The target is a MoaD/ThiS family protein from a Bacteroidota bacterium.

Target sequence: MSIQVKLFGPLVDAAGKAEIKIKDIEDTFSLKQEILCQYPAMKDFIFLISVNRKIVKENSTLKSGDEIALLPPFAGG

Starting nanobody, numbered sequentially along the chain: QVQLQESGGGLVQAGGSLRLSCAASGRTFLVLLVGWFRQAPGKEREFVAAVQLYEDGTYYADSVKGRFTISRDNAKNTVFLQMNSLKPEDTAVYYCAGAETFDETTSPSDYDYWGKGTQVTVSS

Structure prediction before any mutation:
Amino acid sequence: MSIQVKLFGPLVDAAGKAEIKIKDIEDTFSLKQEILCQYPAMKDFIFLISVNRKIVKENSTLKSGDEIALLPPFAGG
Amino acid sequence: QVQLQESGGGLVQAGGSLRLSCAASGRTFLVLLVGWFRQAPGKEREFVAAVQLYEDGTYYADSVKGRFTISRDNAKNTVFLQMNSLKPEDTAVYYCAGAETFDETTSPSDYDYWGKGTQVTVSS
């Protein structure tokens, strides 16, 4: 039902918070679309998605209680 | 996709110190955990230490706790292993390895990327 999303690096500044909650999302593709809809400033960033502490490279089904993180690259200096 | 390069190995007397570096290049944000492993001649590769790159986790093998410290400089895509109070038993080739998981693991099979290794020799 509800999915908790942890943000890192510049994504925190773009969203104004370090964690966000998204409801009624069934997969990682839909999750990303909803996040970018709610936080358009994040469209300027490249990031990977992890599900339950592991990077996912393709669309993945989500379940209630799944832990999501959005992982931008670390920028130098 | 990800290249790891170790440096800082060499010859040191027992009781001495060395600092190993692991520089990452390529698609480095695929790496969430960096571990150090070592392999002495005739032995299996064994876990030494690991650090999470996005969270604040560090992990050590019992044989090195209190003597070795793992750290990271994410801005430079580099992980360090400070080795103090070195013993002849620490002699090995040290490998840097990267994993696409946050989960702590001591198993070499869980690491996706490997450096070529750097020799550490501790003389008595």

All structures and binding changes here are computer predictions, not measurements.

What does Thr28Leu + Leu30Phe do to the nanobody's CDR1 loop? Thr28 has no stable target contact, while Leu30 rests against the target's Leu48 and Ile55.

Result: The mutant ranks lower than the starting design, which remains the parent sequence. It has no reliable bound position, so neither change can be singled out.

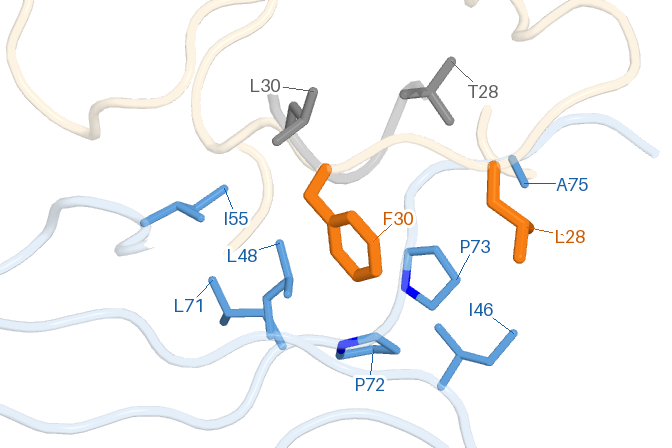
Thr28Leu + Leu30Phe near target Leu48, Ile55 and Pro73, with old side chains gray, new ones orange and target residues blue. These views use one predicted model apiece and draw its polar contacts as dashes; the discussion ignores those that don't recur across predictions.

What happens with Tyr54Asp in CDR2? Tyr54 lies against target Phe8, Leu71 and Phe74 and hydrogen-bonds to the backbone of Pro72.

Result: The change is predicted to diminish binding, and the docking becomes uncertain. A short, charged side chain probably cannot replace a ring on this hydrophobic patch.

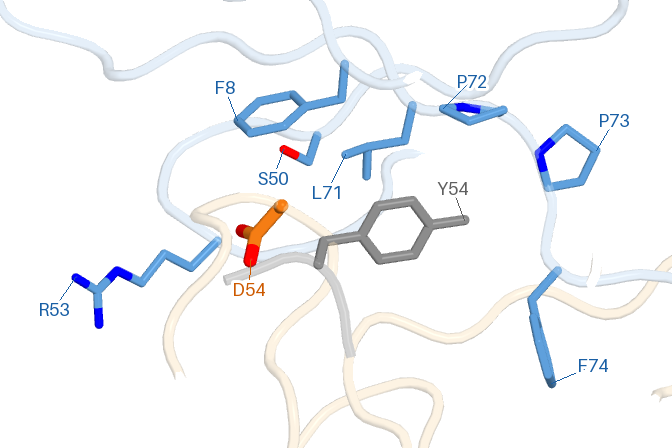
Tyr54Asp near target Phe8, Leu71, Pro72 and Phe74.

How does Leu53Ile + Glu100Asp fare? Leu53 in CDR2 grazes target Phe74. Glu100 in CDR3 pairs backbone to backbone with target Ile55 and forms a salt bridge with Lys57.

Result: The pair is expected to hurt, and no clear binding mode emerges. The shorter aspartate might reach Lys57 poorly, but it is not tested alone.

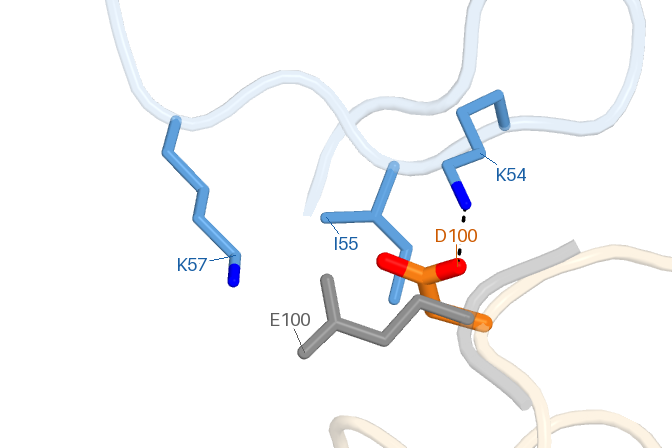
Glu100Asp near target Ile55 and Lys57.

What about Thr28Leu + Leu53Ile? Thr28 has no regular partner, and Leu53 only brushes target Phe74.

Result: This mutant ranks lower and cannot be placed with confidence. Such sparse original contacts do not explain why.

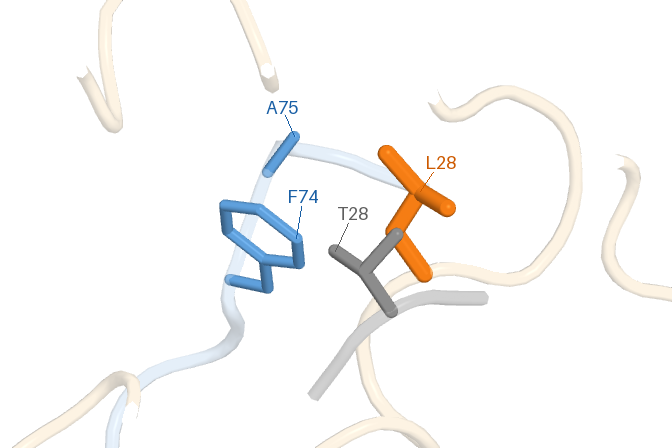
Thr28Leu near target Phe74 and Ala75.

What follows from Leu30Phe + Leu32Ala in CDR1? Leu30 touches target Leu48 and Ile55, and Leu32 touches Ile55 and Leu71.

Result: The modelled interaction gets stronger, and this becomes the parent sequence. The nanobody shifts, and Phe30 takes over the target patch that its neighbor Phe29 had covered: Ile46, Phe47, Leu48, Pro72 and Pro73. Phe29 now makes a backbone hydrogen bond with target Phe74, Ala24 meets that same residue, and Thr28 reaches Pro73. Ala32 only skims target Ile55. The smaller side chain may leave room for the shift, though the two changes share the credit.

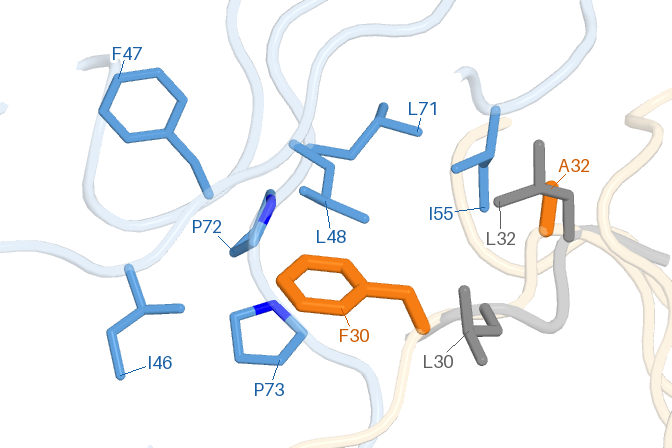
Leu30Phe + Leu32Ala near target Ile46, Phe47, Leu48, Ile55 and Pro73.

What does Thr28Leu do alone? In this parent sequence, Thr28 touches target Pro73 and hydrogen-bonds to the backbone of Gly77.

Result: The ranking is about the same, so Thr28 stays. Leucine contacts target Ile46, Pro73 and Gly76, perhaps offsetting the lost hydrogen bond with nonpolar contact.

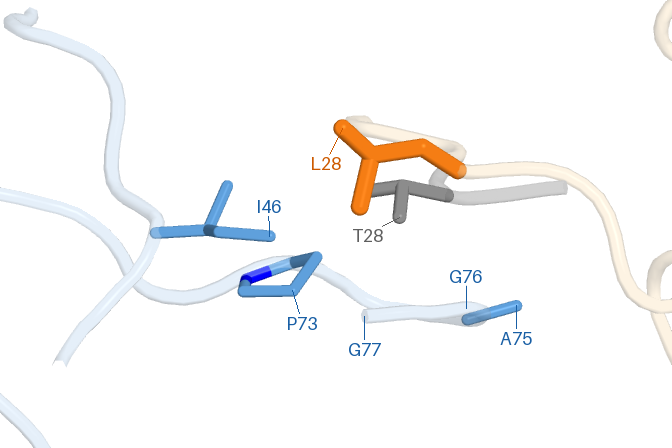
Thr28Leu near target Ile46, Pro73, Gly76 and Gly77.

How about Thr28Val? It keeps threonine's shape but removes the hydroxyl that can bond to target Gly77.

Result: Predicted binding hardly moves, and the change is not kept. Valine meets the same target residues as leucine, suggesting a similar even trade.

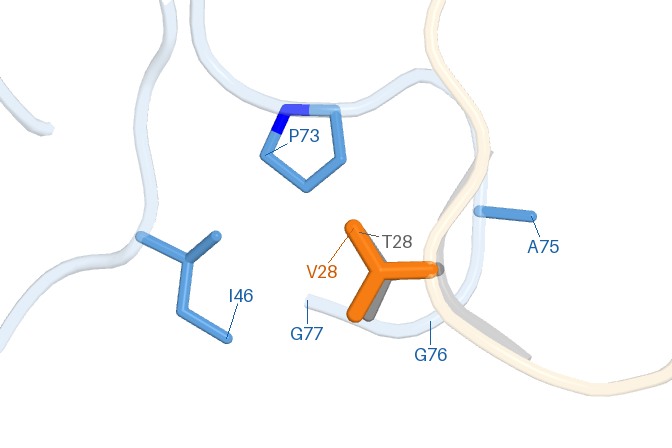
Thr28Val near target Ile46, Pro73, Gly76 and Gly77.

What is the effect of Asp103Arg in CDR3? Asp103 lies against target Arg53 and forms a salt bridge with it.

Result: The reversal is expected to hurt, and the complex is poorly defined. It likely replaces attraction with repulsion between positive charges.

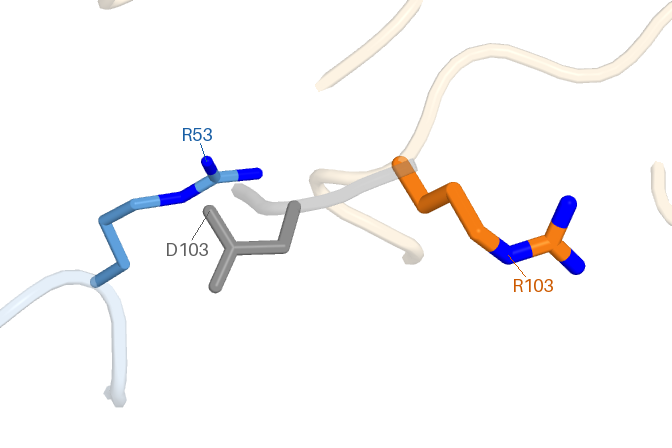
Asp103Arg near target Arg53.

What does Glu55Asp do in CDR2? Glu55 also forms a salt bridge with target Arg53.

Result: The mutant ranks far lower, with no dependable docking. The charge is unchanged, so glutamate's extra reach probably matters.

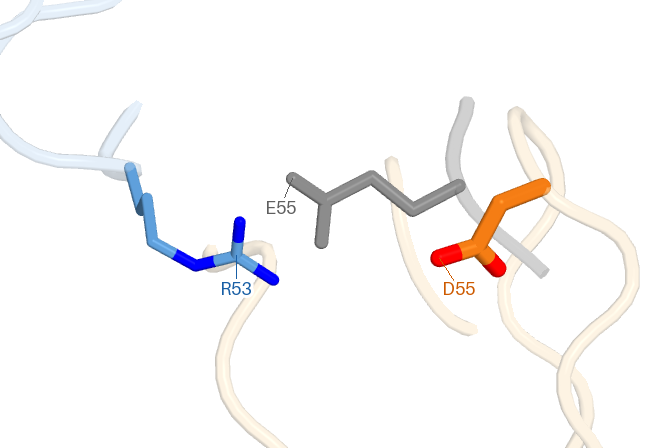
Glu55Asp near target Arg53.

How does Arg27Ser in CDR1 compare? Arg27 makes only glancing contact with target Ala75.

Result: The modelled interaction is essentially unchanged, and Arg27 stays. Serine has no lasting target contact, so this position seems to contribute little.

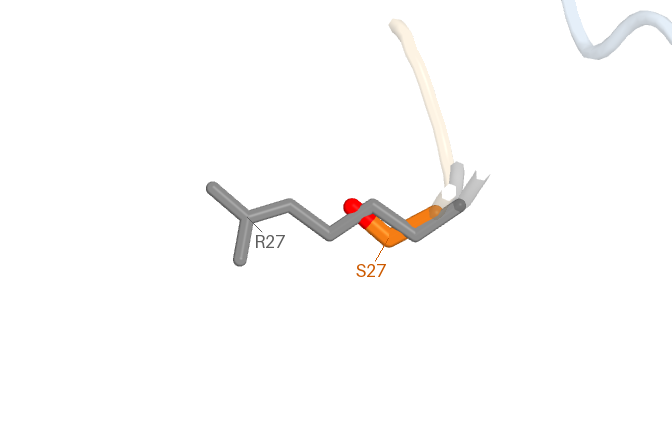
Arg27Ser, with no target residue close enough to be drawn.

What happens with Tyr54Gly? Tyr54 now covers target Phe8, Leu71 and Pro72, still hydrogen-bonding to the Pro72 backbone.

Result: The modelled interaction gets weaker, and the placement is unreliable. As with aspartate, losing the ring probably leaves this patch uncovered.

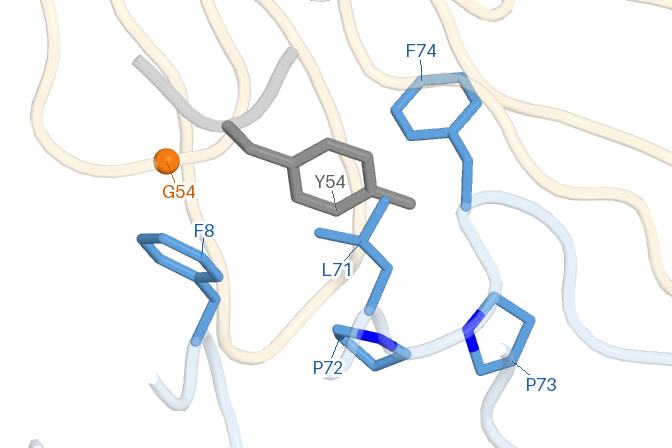
Tyr54Gly near target Phe8, Leu71 and Pro72.

What comes of Phe102Leu in CDR3? Phe102 touches target Ser50, Arg53 and Leu71 and pairs its backbone with that of Arg53.

Result: The change is predicted to boost binding and joins the parent sequence. Leu102 gives up Ser50 and Leu71 but keeps its contact and pairing with Arg53, and its backbone gains a further hydrogen bond to that residue. The smaller side chain may let the loop settle better there.

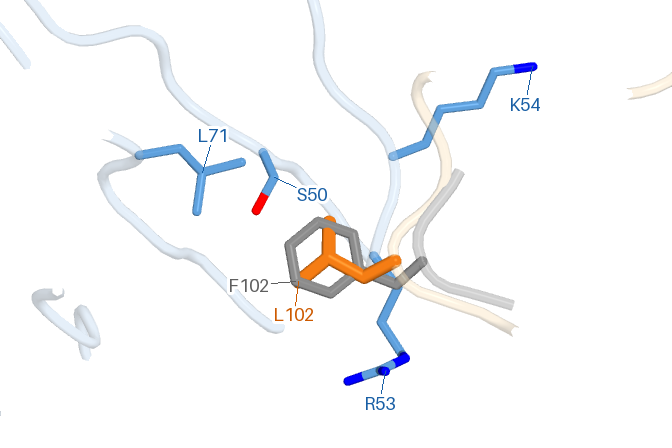
Phe102Leu near target Ser50, Arg53 and Leu71.

How does Ala32Gly + Glu100His fare? Ala32 grazes target Ile55. Glu100 touches Ile55, pairs with its backbone and forms a salt bridge with Lys57.

Result: The mutant ranks lower. Gly32 still grazes Ile55, and His100 keeps the pairing and touches both target residues, but the salt bridge is gone. That loss is a plausible cause, although glycine may also loosen CDR1.

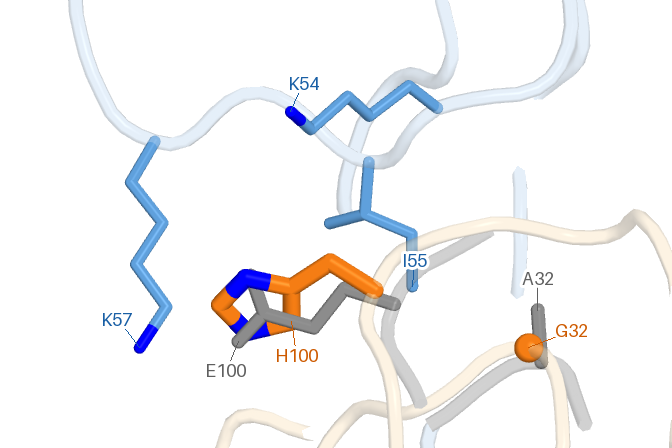
Ala32Gly + Glu100His near target Ile55 and Lys57.

What does Leu53Ile do alone? Leu53 now sits against target Phe74.

Result: This change is expected to help, and it is carried forward. Ile53 keeps the Phe74 contact, and the nanobody's framework residue Asn77 gains one with target Ala75. Branching nearer the backbone may improve the fit. The same change appeared in lower-ranked pairs on the starting design, so context seems to matter.

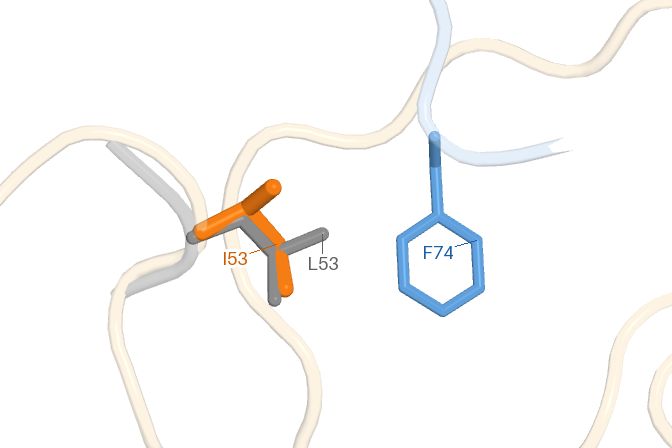
Leu53Ile near target Phe74.

What about Glu55Asp + Glu100Pro? Glu55 touches target Phe8 and pairs its charge with Arg53, while Glu100 holds target Ile55 and Lys57.

Result: Predicted binding falls sharply, with no trustworthy bound arrangement. Glu55Asp was already costly alone. Proline lacks both a charge and a backbone NH, so it could add to the damage.

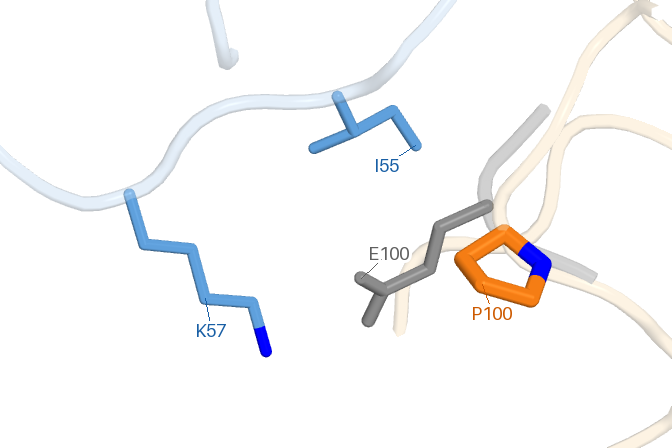
Glu100Pro near target Ile55 and Lys57.

What follows from Val31Ile + Tyr54Phe? Val31 in CDR1 touches target Phe74. Tyr54 covers target Phe8, Leu71 and Pro72 and hydrogen-bonds to the Pro72 backbone.

Result: The modelled interaction gets much weaker. Both new residues keep the nonpolar contacts, but the hydrogen bond disappears, and the nanobody's Val79 loses touch with Phe74. The missing hydroxyl, crowding by Ile31, or both could be responsible.

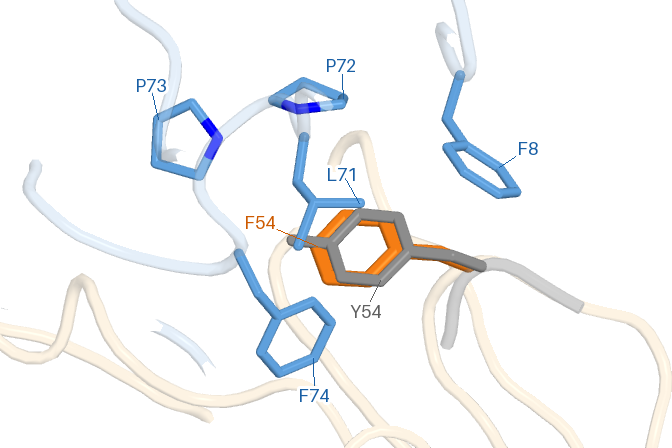
Tyr54Phe near target Phe8, Leu71 and Pro72.

How does Thr28Arg + Ala32Leu compare? Thr28 contacts target Pro73 and Gly77, and Ala32 lightly touches Ile55.

Result: It ranks far lower, and its position on the target is uncertain. Leucine at 32 may no longer fit the shifted arrangement, or arginine may be too bulky or polar at 28.

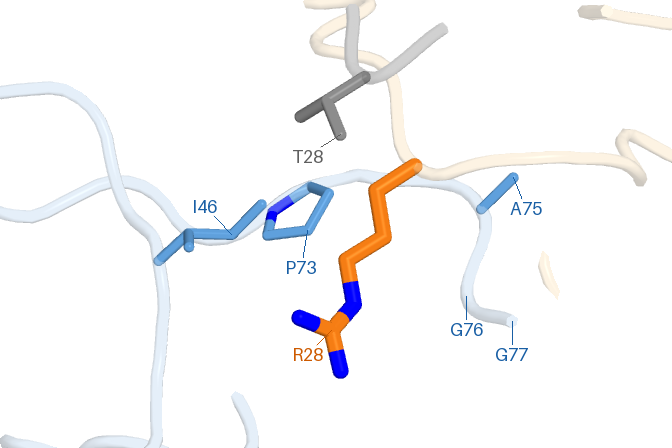
Thr28Arg near target Ile46, Pro73 and Gly77.

What does Ile53Leu + Thr101Ser do? Ile53 rests against target Phe74, and Thr101 in CDR3 hydrogen-bonds to the backbone of target Arg53.

Result: The pair is predicted to diminish binding greatly. Leu53 still touches Phe74 but undoes an earlier gain. Ser101 merely brushes target Arg53 and Lys54 without the hydrogen bond, and Leu102 loses its extra bond to Arg53. Threonine's methyl group may help hold the loop in position.

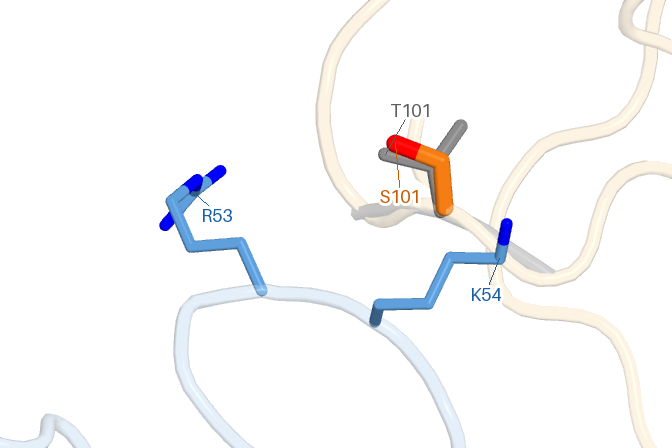
Thr101Ser near target Arg53 and Lys54.

What does Thr28Leu do in the current parent sequence? Thr28 still touches target Pro73 and bonds to the Gly77 backbone.

Result: The mutant ranks about level, and Thr28 stays. Leucine again appears to trade the hydrogen bond for contact with target Ile46 and Gly76, while keeping Pro73.

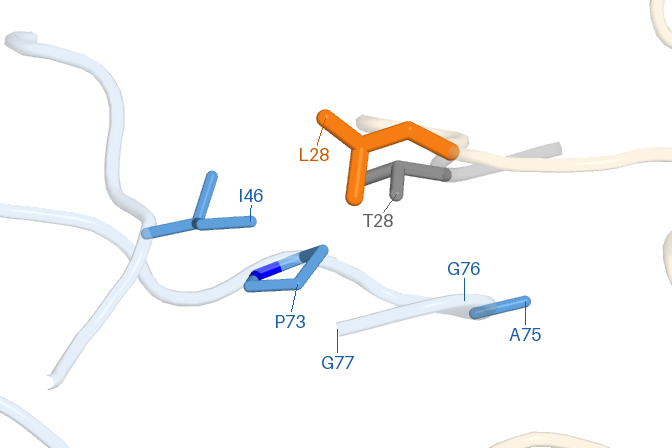
Thr28Leu near target Ile46, Pro73, Gly76 and Gly77.

The best design carries Leu30Phe + Leu32Ala + Leu53Ile + Phe102Leu. It ranks far higher than the start and has a confidently predicted interface.

Final sequence: QVQLQESGGGLVQAGGSLRLSCAASGRTFFVALVGWFRQAPGKEREFVAAVQIYEDGTYYADSVKGRFTISRDNAKNTVFLQMNSLKPEDTAVYYCAGAETLDETTSPSDYDYWGKGTQVTVSS

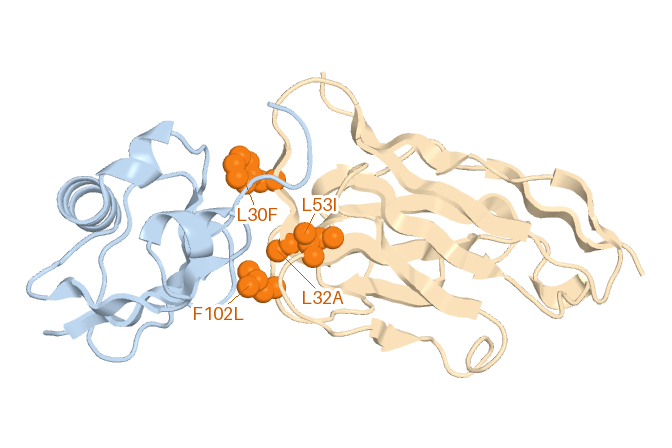
The final complex, with the target pale blue, the nanobody pale orange and side chains that differ from the start as orange spheres.

The predictions favor a binder that covers this target's hydrophobic surface closely. Binder Phe30, introduced together with a small Ala32, spans target Ile46 to Leu48, Pro72 and Pro73. Tyr54 offers a ring to target Phe8 and Leu71 and a hydrogen bond to Pro72. Target Phe74 is surrounded by binder Ala24, Phe29, Val31, Ile53, Asn77 and Val79, with isoleucine preferred to leucine at 53.

On the polar side, the predictions favor acids facing the target's positive charges: Glu55 and Asp103 for Arg53, and Glu100 for Lys57. Binder Glu100, Thr101 and Leu102 also hydrogen-bond along the target backbone at Arg53 and Ile55, with leucine preferred to phenylalanine at 102.

Binder position 27 tolerates serine, and 28 tolerates valine or leucine, with no predicted gain. The clearest things to avoid are shortening Glu55, putting a positive charge at 103 and removing the ring at 54. Replacing Glu100, Thr101 or Ala32, or dropping the Tyr54 hydroxyl, also looks risky, though the evidence comes only from paired changes.